# Antibody variants against the CBM2 domain of endoglucanase A

The target is the CBM2 domain of endoglucanase A from Thermobispora bispora.

Target sequence: QPPAGRACEATYALVNQWPGGFQAEVTVKNTGSSPINGWTVQWTLPSGQSITQLWNGDLSTSGSNVTVRNVSWNGNVPAGGSTSFGFLGSGTGQLSSSITCSAS

Starting antibody Fv, numbered sequentially along each chain: VH: QVQLVQSGAEVKKPGASVKVSCKASGYDFTILFVHWVRQAPGQGLEWMGYIIPVFGYAKYAQNFQDRVTMTRDTSISTAYMELSRLRSDDTAVYYCARTSERGMPRELAYWGQGTTVTVSS VL: DIVMSQSPSSLSASVGDRVTITCKSSQSVFYKLMNKYRLAWYQQKPGKSPKLLIYWSDNLDSGVPDRFSGSGSGTDFTLTISSLQPEDFATYYCQQSKNWNTFGQGTKLEIK

Structure prediction before any mutation:
């Protein structure tokens, strides 16, 4: 059974790129009917890509698996609302997997 | 804590170039964008462009694009702005500024003290 | 370019007054990806570097007194000082960062 009223979606956008690097932004939208009090975004880095810095999120990696959690000030998102994080990376900036969001 | 310390005042003749330095401390210089903004005497603020220190990638305001070069030296945590073919209306205070860690890296939370550049014949 | 226009260009007020400064953009500064207006306000005192007050139209930067607030939508934005203090004498600039960065021409606030 899905959590009642709490859901989120993450949307990846490639904002800028140059030879060997890129800037990306991820929007976290509360798609549920209740406020959320935290979010976690996950995806898998394609081969040859790395994250060199990330802001507005708490980054952790395990191999090519990326997890970004909210920071202390952007985890509370009202129903229908949004927040975001961004990062710079090495490589072309393409995703090789879908990007997922979990709400709490 | 976070400091941006700029090089000293410059007096230049028309047609010359000026290179202003901005030394960063109190944070990891490679992770945040450095912007350059100028202010002519008695005038408002004019954005000139930014550099991403980890990559050396710079983006310039359209009206400066053919005269400005922004570079950095990560080994000494220093950003540079060079403006060529100086004109008298380039007389201004030139600021470096660092983006905020909040939001997208475009809001200018920390500023250097400014470098006065005077262009006169 | 998005042109930013501030009004008034100057004003005088007394300590304790409520002060409002407006900023209009020639185009929307709404950044759809973040669902935010990319509009910031800065304070600059004579001889000093600018100081960020407000980002994303209505978010107060860390350490800025809560007498400062921002509001607005579309192309019209307002900076409000709810109870003017002597240290608020300064010039105030709005800035859009949706497309390139442009600043308003400034509003000089003088204390009577």
């Amino acid at each position: 059974q899905p959590p009642a009223g709490r859901a989120c979606e993450a949307t990846y956008a490639l904002v800028n790129q140059w030879p060997g690097g890129f800037q990306a932004e991820v929007t976290v939208k509360n798609t549920g009917s209740s406020p959320i009090n935290g979010w976690t975004v996950q995806w898998t880095l394609p081969s040859g890509q790395s994250i060199t810095q990330l802001w507005n999120g708490d980054l952790s990696t395990s191999g090519s698996n990326v997890t970004v959690r909210n920071v202390s000030w952007n985890g509370n998102v009202p129903a229908g609302g949004s927040t975001s994080f961004g990062f710079l990376g090495s490589g072309t900036g393409q995703l090789s997997s879908s990007i997922t969001c979990s709400a709490s | 804590q976070v400091q941006l310390v700029q090089s000293g005042a410059e007096v230049k003749k028309p047609g010359a170039s000026v290179k202003v330095s901005c030394k960063a401390s109190g944070y990891d210089f490679t992770i945040l964008f450095v912007h350059w903004v100028r202010q002519a005497p008695g005038q408002g603020l004019e954005w000139m462009g930014y550099i991403i220190p980890v990559f050396g990638y710079a983006k310039y305001a359209q009206n400066f694009q053919d005269r400005v070069t922004m570079t950095r030296d990560t080994s000494i945590s220093t950003a540079y702005m060079e403006l060529s073919r100086l004109r008298s209306d380039d007389t201004a205070v030139y600021y470096c500024a660092r983006t905020s860690e909040r939001g997208m890296p475009r809001e200018l939370a920390y500023w250097g003290q400014g470098t006065t550049v005077t262009v006169s014949s | 370019d998005i042109v930013m226009s501030q009004s008034p260009s100057s004003l005088s007020a007394s300590v304790g007054d409520r002060v409002t400064i407006t900023c209009k953009s020639s185009q929307s500064v709404f950044y759809k990806l973040m669902n935010k207006y990319r509009l910031a306000w800065y304070q600059q005192k004579p001889g000093k570097s600018p100081k960020l007050l407000i980002y994303w139209s209505d978010n107060l930067d860390s350490g800025v007194p809560d007498r400062f607030s921002g509001s607005g939508s579309g192309t019209d934005f307002t900076l409000t000082i709810s109870s003017l203090q002597p240290e608020d004498f300064a010039t105030y600039y709005c800035q859009q960062s949706k497309n390139w960065n442009t600043f308003g021409q400034g509003t000089k606030l003088e204390i009577k």

All structures and binding changes here are computed predictions, unconfirmed by measurement.

## The heavy-chain loops

Variant 1 replaces V with M at position H:54 and P with W at position H:105 (H: and L: mark the antibody's heavy and light chains; target residues have no prefix). The modelled interaction gets stronger. In CDR-H3, H:P105 rests against W55, whereas the larger H:W105 lies against Q23. In CDR-H2, H:M54 only grazes T52 and Q53, so the tryptophan seems the likelier contributor, although neither replacement is tested alone. Both enter the parent sequence, the best design so far, from which each new variant is made and against which it is judged.

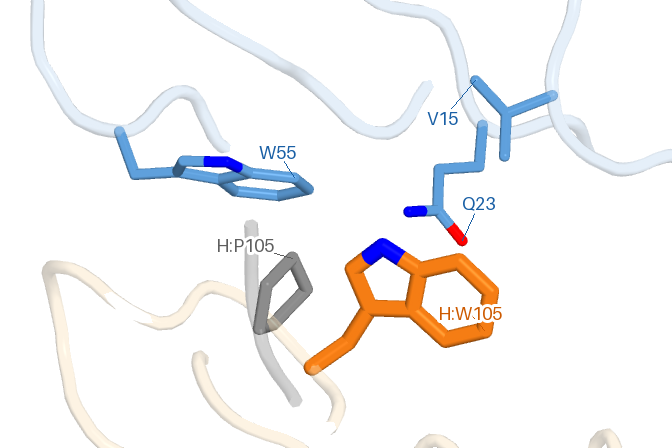
P to W at position H:105, with the old side chain gray, the new one orange, and target residues V15, Q23 and W55 blue. Each close-up shows one of several predicted models, with close polar atoms joined by dashes; the text follows the consensus of the predictions, so the two can differ.

Variant 2 changes I to H at position H:31, F to K at H:55 and E to A at H:101. The predicted effect is strongly negative, and no reliable complex emerges. In the parent sequence, H:F55 nestles against W18, G21 and L88. A charged lysine probably suits this nonpolar patch poorly, though the other replacements may contribute.

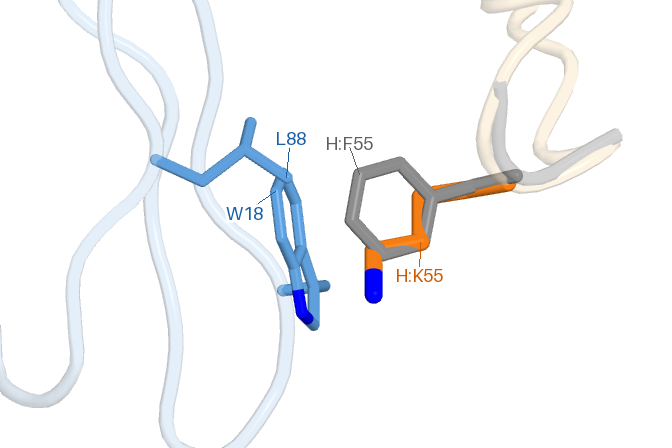
F to K at position H:55 near target W18 and L88, with the parent overlaid on the new pose.

## CDR-L1 and the target's E25–T27 strand

Variant 3, with M to L at position H:104 and L to H at L:33, is predicted to boost binding greatly. The leucine at L:33 lies against A13 and E25 and makes a backbone hydrogen bond to T27. Histidine also bonds to T27, and its polar ring may better suit this largely polar strand. Elsewhere, L:W56 gains contact with W73, while neither residue at H:104 engages the target consistently. Both replacements are carried forward.

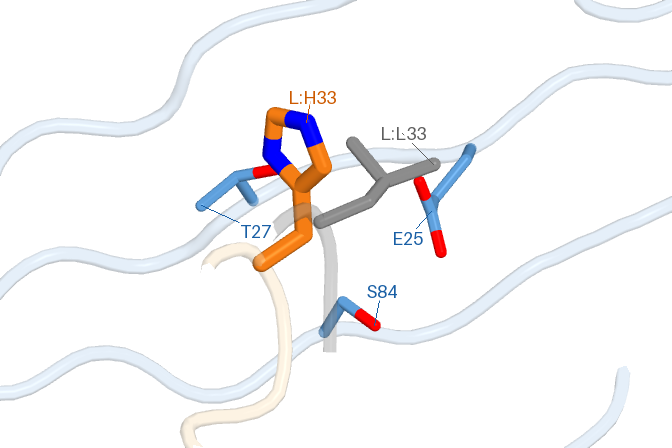
L to H at position L:33, superimposed beside target E25, T27 and S84.

Variant 4 combines E to P at position H:101 with M to H at L:34, and it underperforms badly in silico. H:P101 adds a backbone hydrogen bond to N56. L:M34 only skims N56 and S82–S84, whereas L:H34 presses against E25 and bonds to it. However, L:Y31 loses its own bond to E25, and H:I52 leaves L88. The new bonds may come at the expense of better ones.

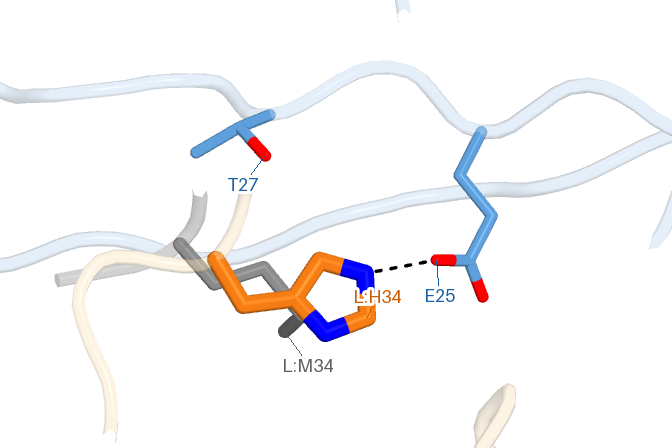
M to H at position L:34, superimposed beside target E25 and T27.

Variant 5 changes L to P at position H:32, M to V at H:54 and L to M at H:104. The predicted effect is slightly positive. The restored H:V54 sits against T52, where methionine has no lasting contact, so a short branched side chain may fit better. Neither H:P32 nor H:M104 holds the target. H:F33 gains Q23 and the L:N35 backbone pairs with that of S82, while H:T30 loses its bond to Q53. This variant becomes the parent sequence.

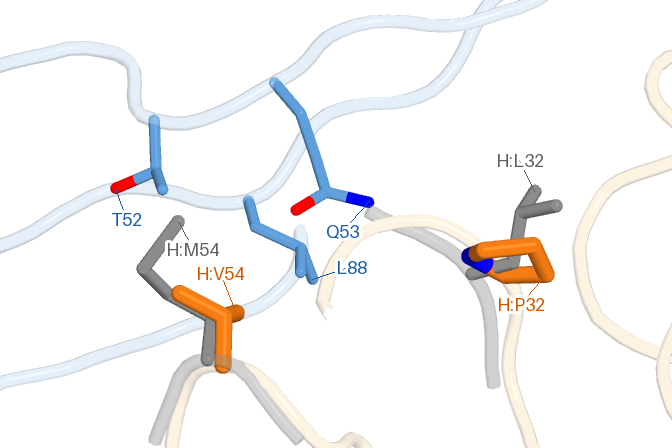
M to V at position H:54 and L to P at H:32, with target T52, Q53 and L88.

Variant 6 carries Y to N at position H:57 and H to Q at L:33. The modelled interaction gets weaker. H:Y57 spans N16 and W18, but the smaller asparagine reaches only W18. L:Q33 keeps histidine's backbone pairing with T83 and S84, yet rests against E25 and T27 without the T27 hydrogen bond. Either loss could account for the decline.

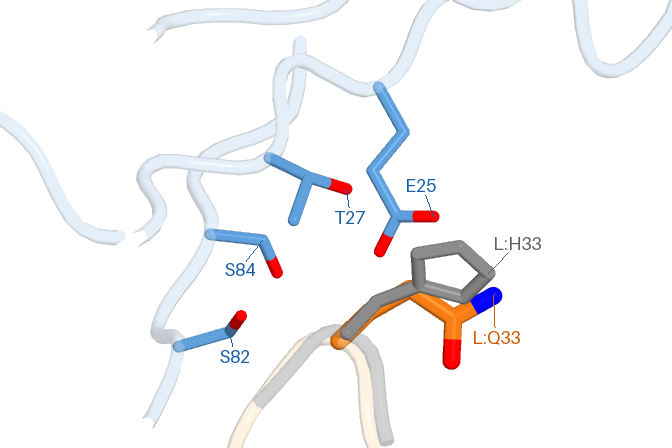
H to Q at position L:33, with target E25, T27, S82 and S84.

In variant 7, W to A at position H:105 and M to H at L:34 are predicted to diminish binding sharply. Alanine gives up tryptophan's now marginal contact with Q23, and L:H34 again bonds to E25. Contacts of H:I31 with Q53, H:I52 with L88 and H:Y57 with N16 disappear, suggesting a disturbance well beyond the replaced residues.

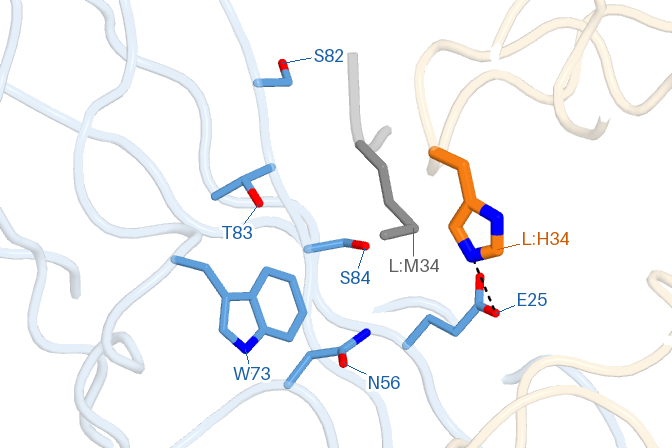
M to H at position L:34, with target E25, N56, W73 and S82–S84.

Variant 8 changes Y to M at position H:57 and H to E at L:33. It underperforms by a wide margin in silico, and its placement on the target is uncertain. Methionine removes the aromatic ring beside W18, and glutamate could be repelled by E25, but no dependable structure supports either explanation.

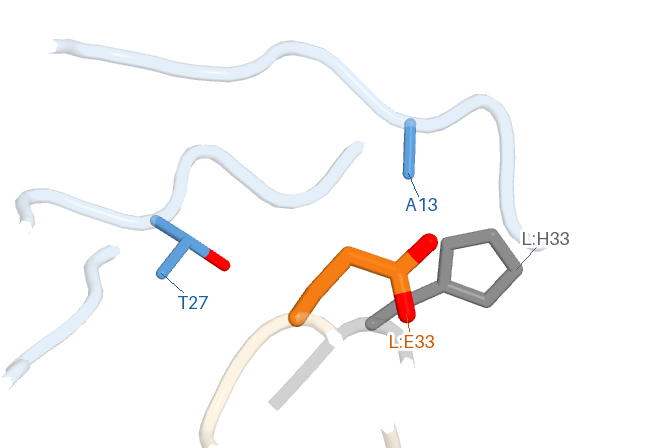
H to E at position L:33, superimposed beside target A13 and T27.

## CDR-H3 and the target's W55 and N56

Variant 9 pairs E to P at position H:101 with W to S at H:105, and the predicted effect is negative. Proline merely brushes W55, and serine makes no lasting contact. H:F33 loses Q23 and H:F55 loses T52. The bulky tryptophan may help position neighboring loops despite touching little itself, although proline could also reshape CDR-H3.

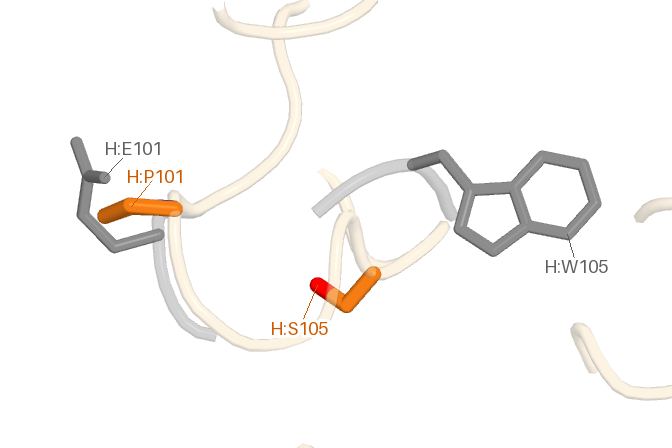
W to S at position H:105 and E to P at H:101, superimposed, with no target residue near enough to draw.

Variant 10 introduces E to P at position H:101, E to A at H:107 and M to H at L:34. The modelled interaction gets much weaker. Neither heavy-chain position engages the target before or after, and L:H34 now bonds to S84. The antibody shifts, separating H:I52 from L88 and H:F55 from T52, which plausibly outweighs the contacts it gains.

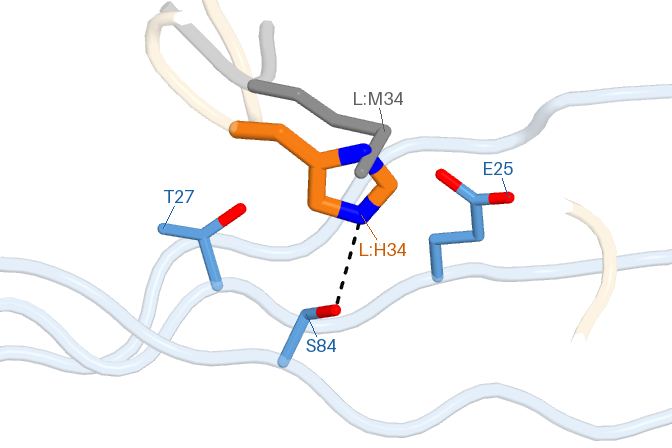
M to H at position L:34, superimposed beside target E25, T27 and S84.

Variant 11 has G to H at position H:103, H to I at L:33 and M to H at L:34. Together they are predicted to weaken binding greatly. H:103 stays at the fringe of N56. L:I33 lies against A13 and E25, as leucine does, without backbone pairing to T83 and S84. L:H34 takes up E25 while L:Y31 loses it, suggesting competition for that carboxylate.

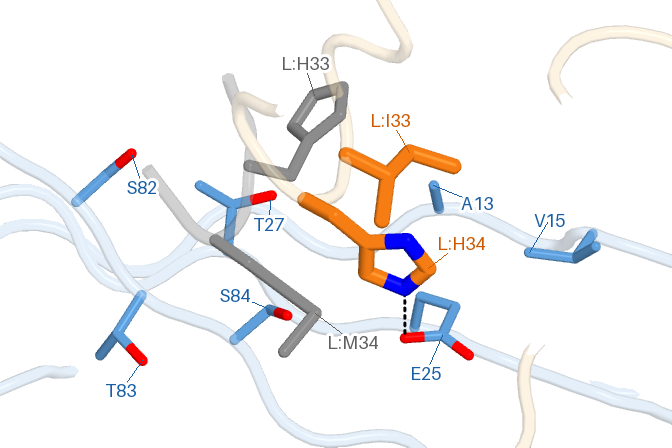
H to I at position L:33 and M to H at L:34, with target A13, E25, T27 and S82–S84.

Variant 12 changes I to L at position H:31, G to R at H:103 and E to A at H:107, with a strongly negative predicted effect. The long arginine reaches W55 and bonds to Q53, whereas glycine only grazes N56. However, H:31 loses its backbone bond to Q53, L:H33 its bond to T27, and H:I52 its contact with L88. The added reach apparently fails to compensate.

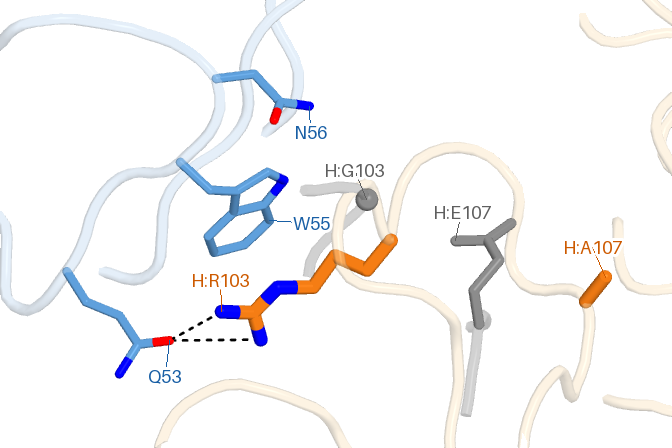
G to R at position H:103 and E to A at H:107, with target Q53, W55 and N56.

## The target's W18 patch and neighboring strand

Variant 13, with F to M at position H:55 and W to E at H:105, underperforms in silico. Methionine keeps W18, T52 and L88 and trades G21 for G89, while glutamate bonds to Q23 and lies against W55. Elsewhere, H:F33 loses Q23 and H:R102 loses W73. Flexible side chains may support this interface less well than the aromatic rings they replace.

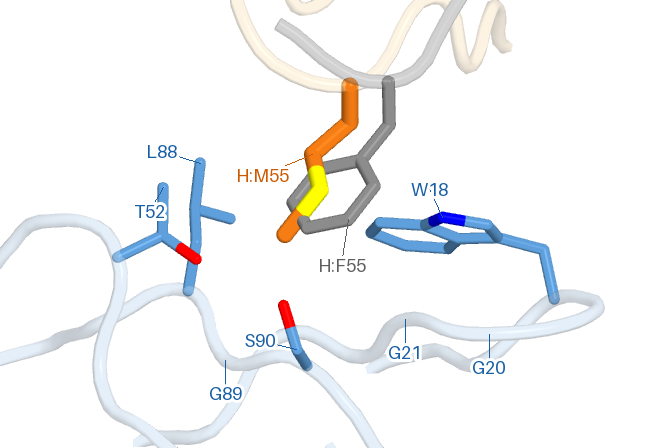
F to M at position H:55, with target W18, G21, T52, L88 and G89.

Variant 14 changes H to I at position L:33 and M to H at L:34. The modelled interaction gets far weaker. As in variant 11, L:33 loses its backbone pairing, and L:H34 engages E25 in place of L:Y31. Because H:G103 is retained here, the two light-chain replacements are sufficient for a large predicted loss.

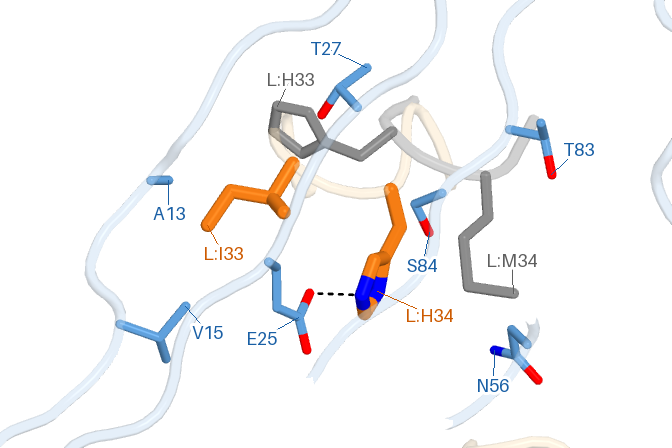
H to I at position L:33 and M to H at L:34, with target A13, E25, T27, T83 and S84.

In variant 15, I to N at position H:52 and K to L at H:59 are predicted to diminish binding severely. The antibody cannot be placed with confidence. In the parent sequence, H:I52 bridges W18 and L88, while H:K59 scarcely reaches N16. A polar amide at that hydrophobic contact is therefore the more plausible cause.

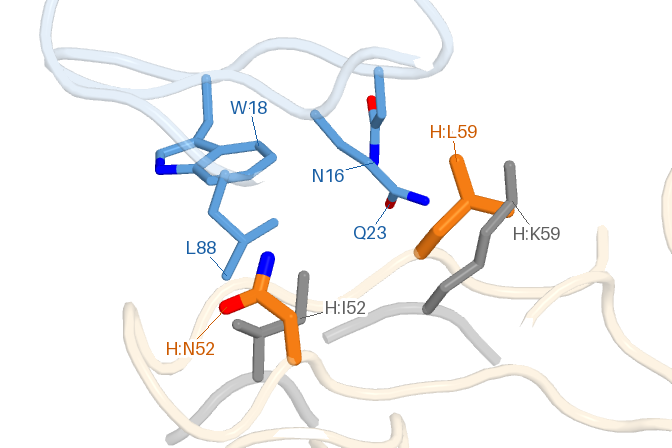
I to N at position H:52 and K to L at H:59, with target N16, W18, Q23 and L88.

## Contacts around the target's W73, N16 and S84

Variant 16 carries R to W at position H:102 and K to L at L:32. The predicted effect is strongly negative. H:R102 lies against W73, a favorable type of pairing for arginine, whereas tryptophan settles on L54 and W55 instead. L:32 remains marginal to S82. Packing by H:F33, H:F55 and L:Y31 also diminishes, so the added hydrophobic surface seems a poor exchange.

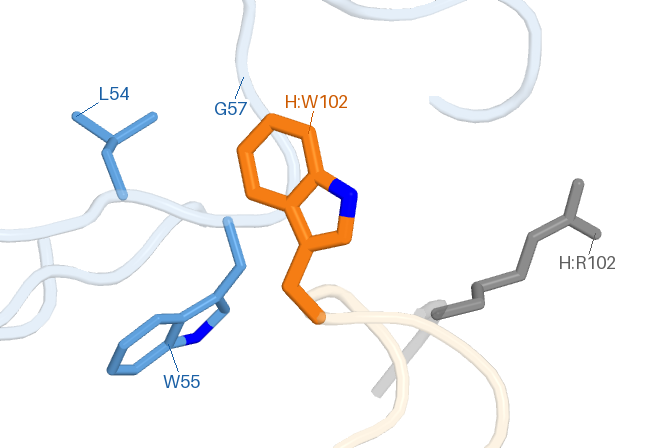
R to W at position H:102, superimposed beside target L54, W55 and G57.

Variant 17 combines Y to S at position H:50 with H to R at L:33 and is predicted to weaken binding markedly. The short serine loses tyrosine's hydrogen bond to N16. Arginine still bonds to T27 but extends to T11, Y12 and A13, giving up the pairing with T83 and S84. The antibody moves, perhaps to accommodate it, and both H:F33 and H:I52 leave L88.

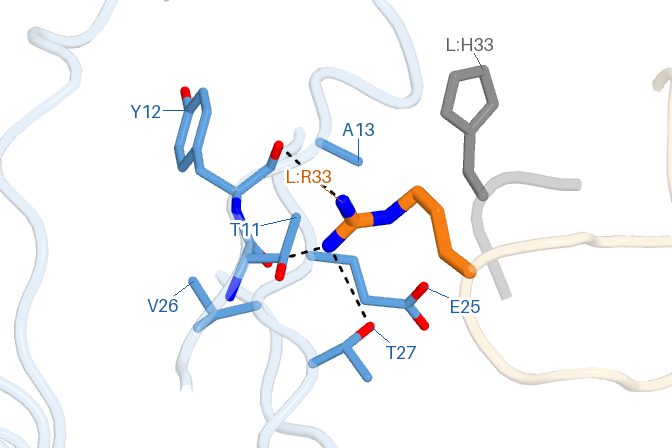
H to R at position L:33, superimposed beside target T11–A13 and E25–T27.

Variant 18 changes W to S at position H:105, M to H at L:34 and K to L at L:98. It underperforms heavily in silico. H:S105 and L:L98 make no lasting contact, and L:H34 only skims E25 and S84. These local changes explain little, but H:F33 loses Q23, H:I52 loses L88 and H:Y57 loses N16, pointing to an indirect effect.

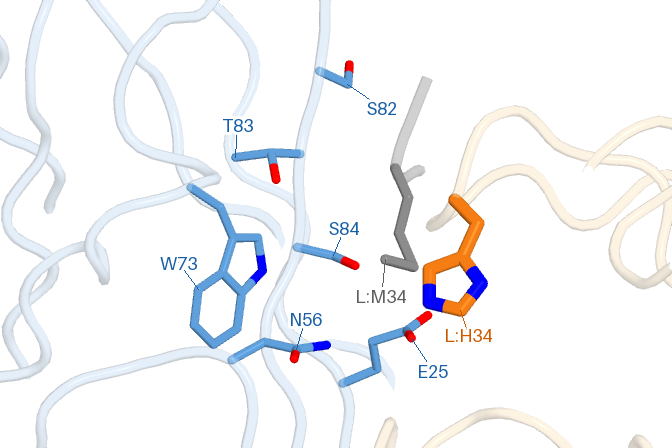
M to H at position L:34, with target E25, N56, W73 and S82–S84.

Variant 19 introduces R to M at position H:102, M to F at H:104 and H to L at L:33. The modelled interaction gets much weaker. H:M102 contacts Q53 and W55 rather than W73, and H:F104 finds no stable partner. L:L33 has a backbone bond to S84 but none to T27 or T83, and L:Y31 loses its E25 bond. Both the W73 contact and this polar network may matter.

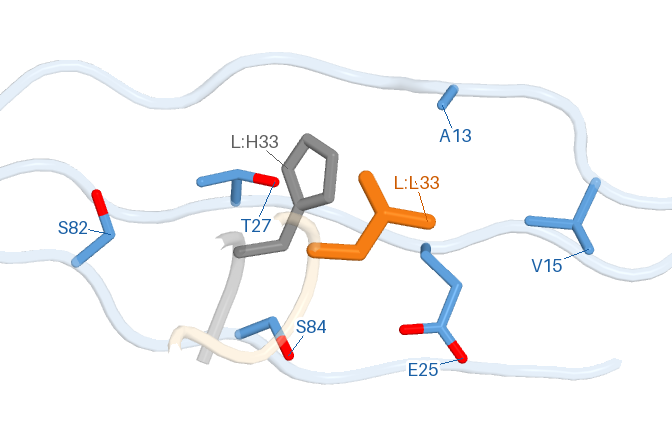
H to L at position L:33, with target A13, E25, T27, S82 and S84.

## The whole interface

Variant 5 is the best design overall and far outperforms the starting antibody in silico. It retains L to P at position H:32, P to W at H:105 and L to H at L:33, with H:54 and H:104 back at their starting residues.

Final sequence: VH: QVQLVQSGAEVKKPGASVKVSCKASGYDFTIPFVHWVRQAPGQGLEWMGYIIPVFGYAKYAQNFQDRVTMTRDTSISTAYMELSRLRSDDTAVYYCARTSERGMWRELAYWGQGTTVTVSS VL: DIVMSQSPSSLSASVGDRVTITCKSSQSVFYKHMNKYRLAWYQQKPGKSPKLLIYWSDNLDSGVPDRFSGSGSGTDFTLTISSLQPEDFATYYCQQSKNWNTFGQGTKLEIK

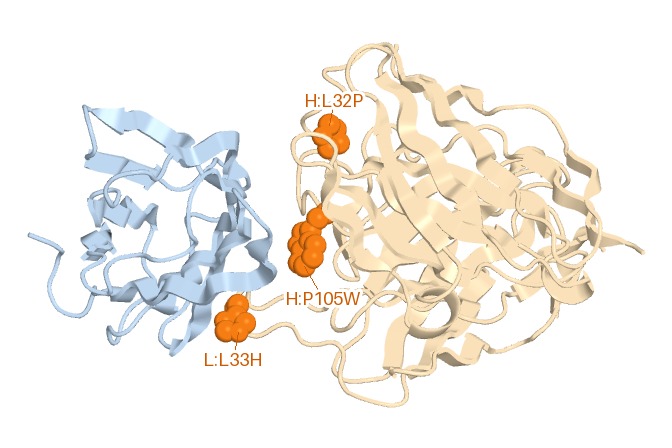
The final complex, with the target pale blue, the antibody pale orange and side chains that differ from the start as orange spheres.

The final interface is modelled with confidence, though the preferences at individual positions are inferred from combined replacements. On the heavy chain, the predictions favor aromatic and branched hydrophobic side chains over the target's W18, T52 and L88, supplied by H:F33, H:I52, H:V54, H:F55 and H:Y57. Hydrogen bonds from H:Y50 to N16 and from the H:I31 backbone to Q53 border this patch. Arginine is favored at H:102, where it joins L:W56 against W73, and tryptophan at H:105 despite its sparse direct contact.

On the light chain, the predictions favor a polar network: tyrosine at L:31 bonding to E25, histidine at L:33 bonding to T27, and the backbones of L:H33 and L:N35 pairing with S82–S84. They disfavor variants with polar or charged residues at H:52 or H:55, nonaromatic residues at H:57, any tested substitute for L:H33, or histidine in place of L:M34. Above all, they favor keeping the hydrophobic patch and the polar network intact over adding contacts that displace either.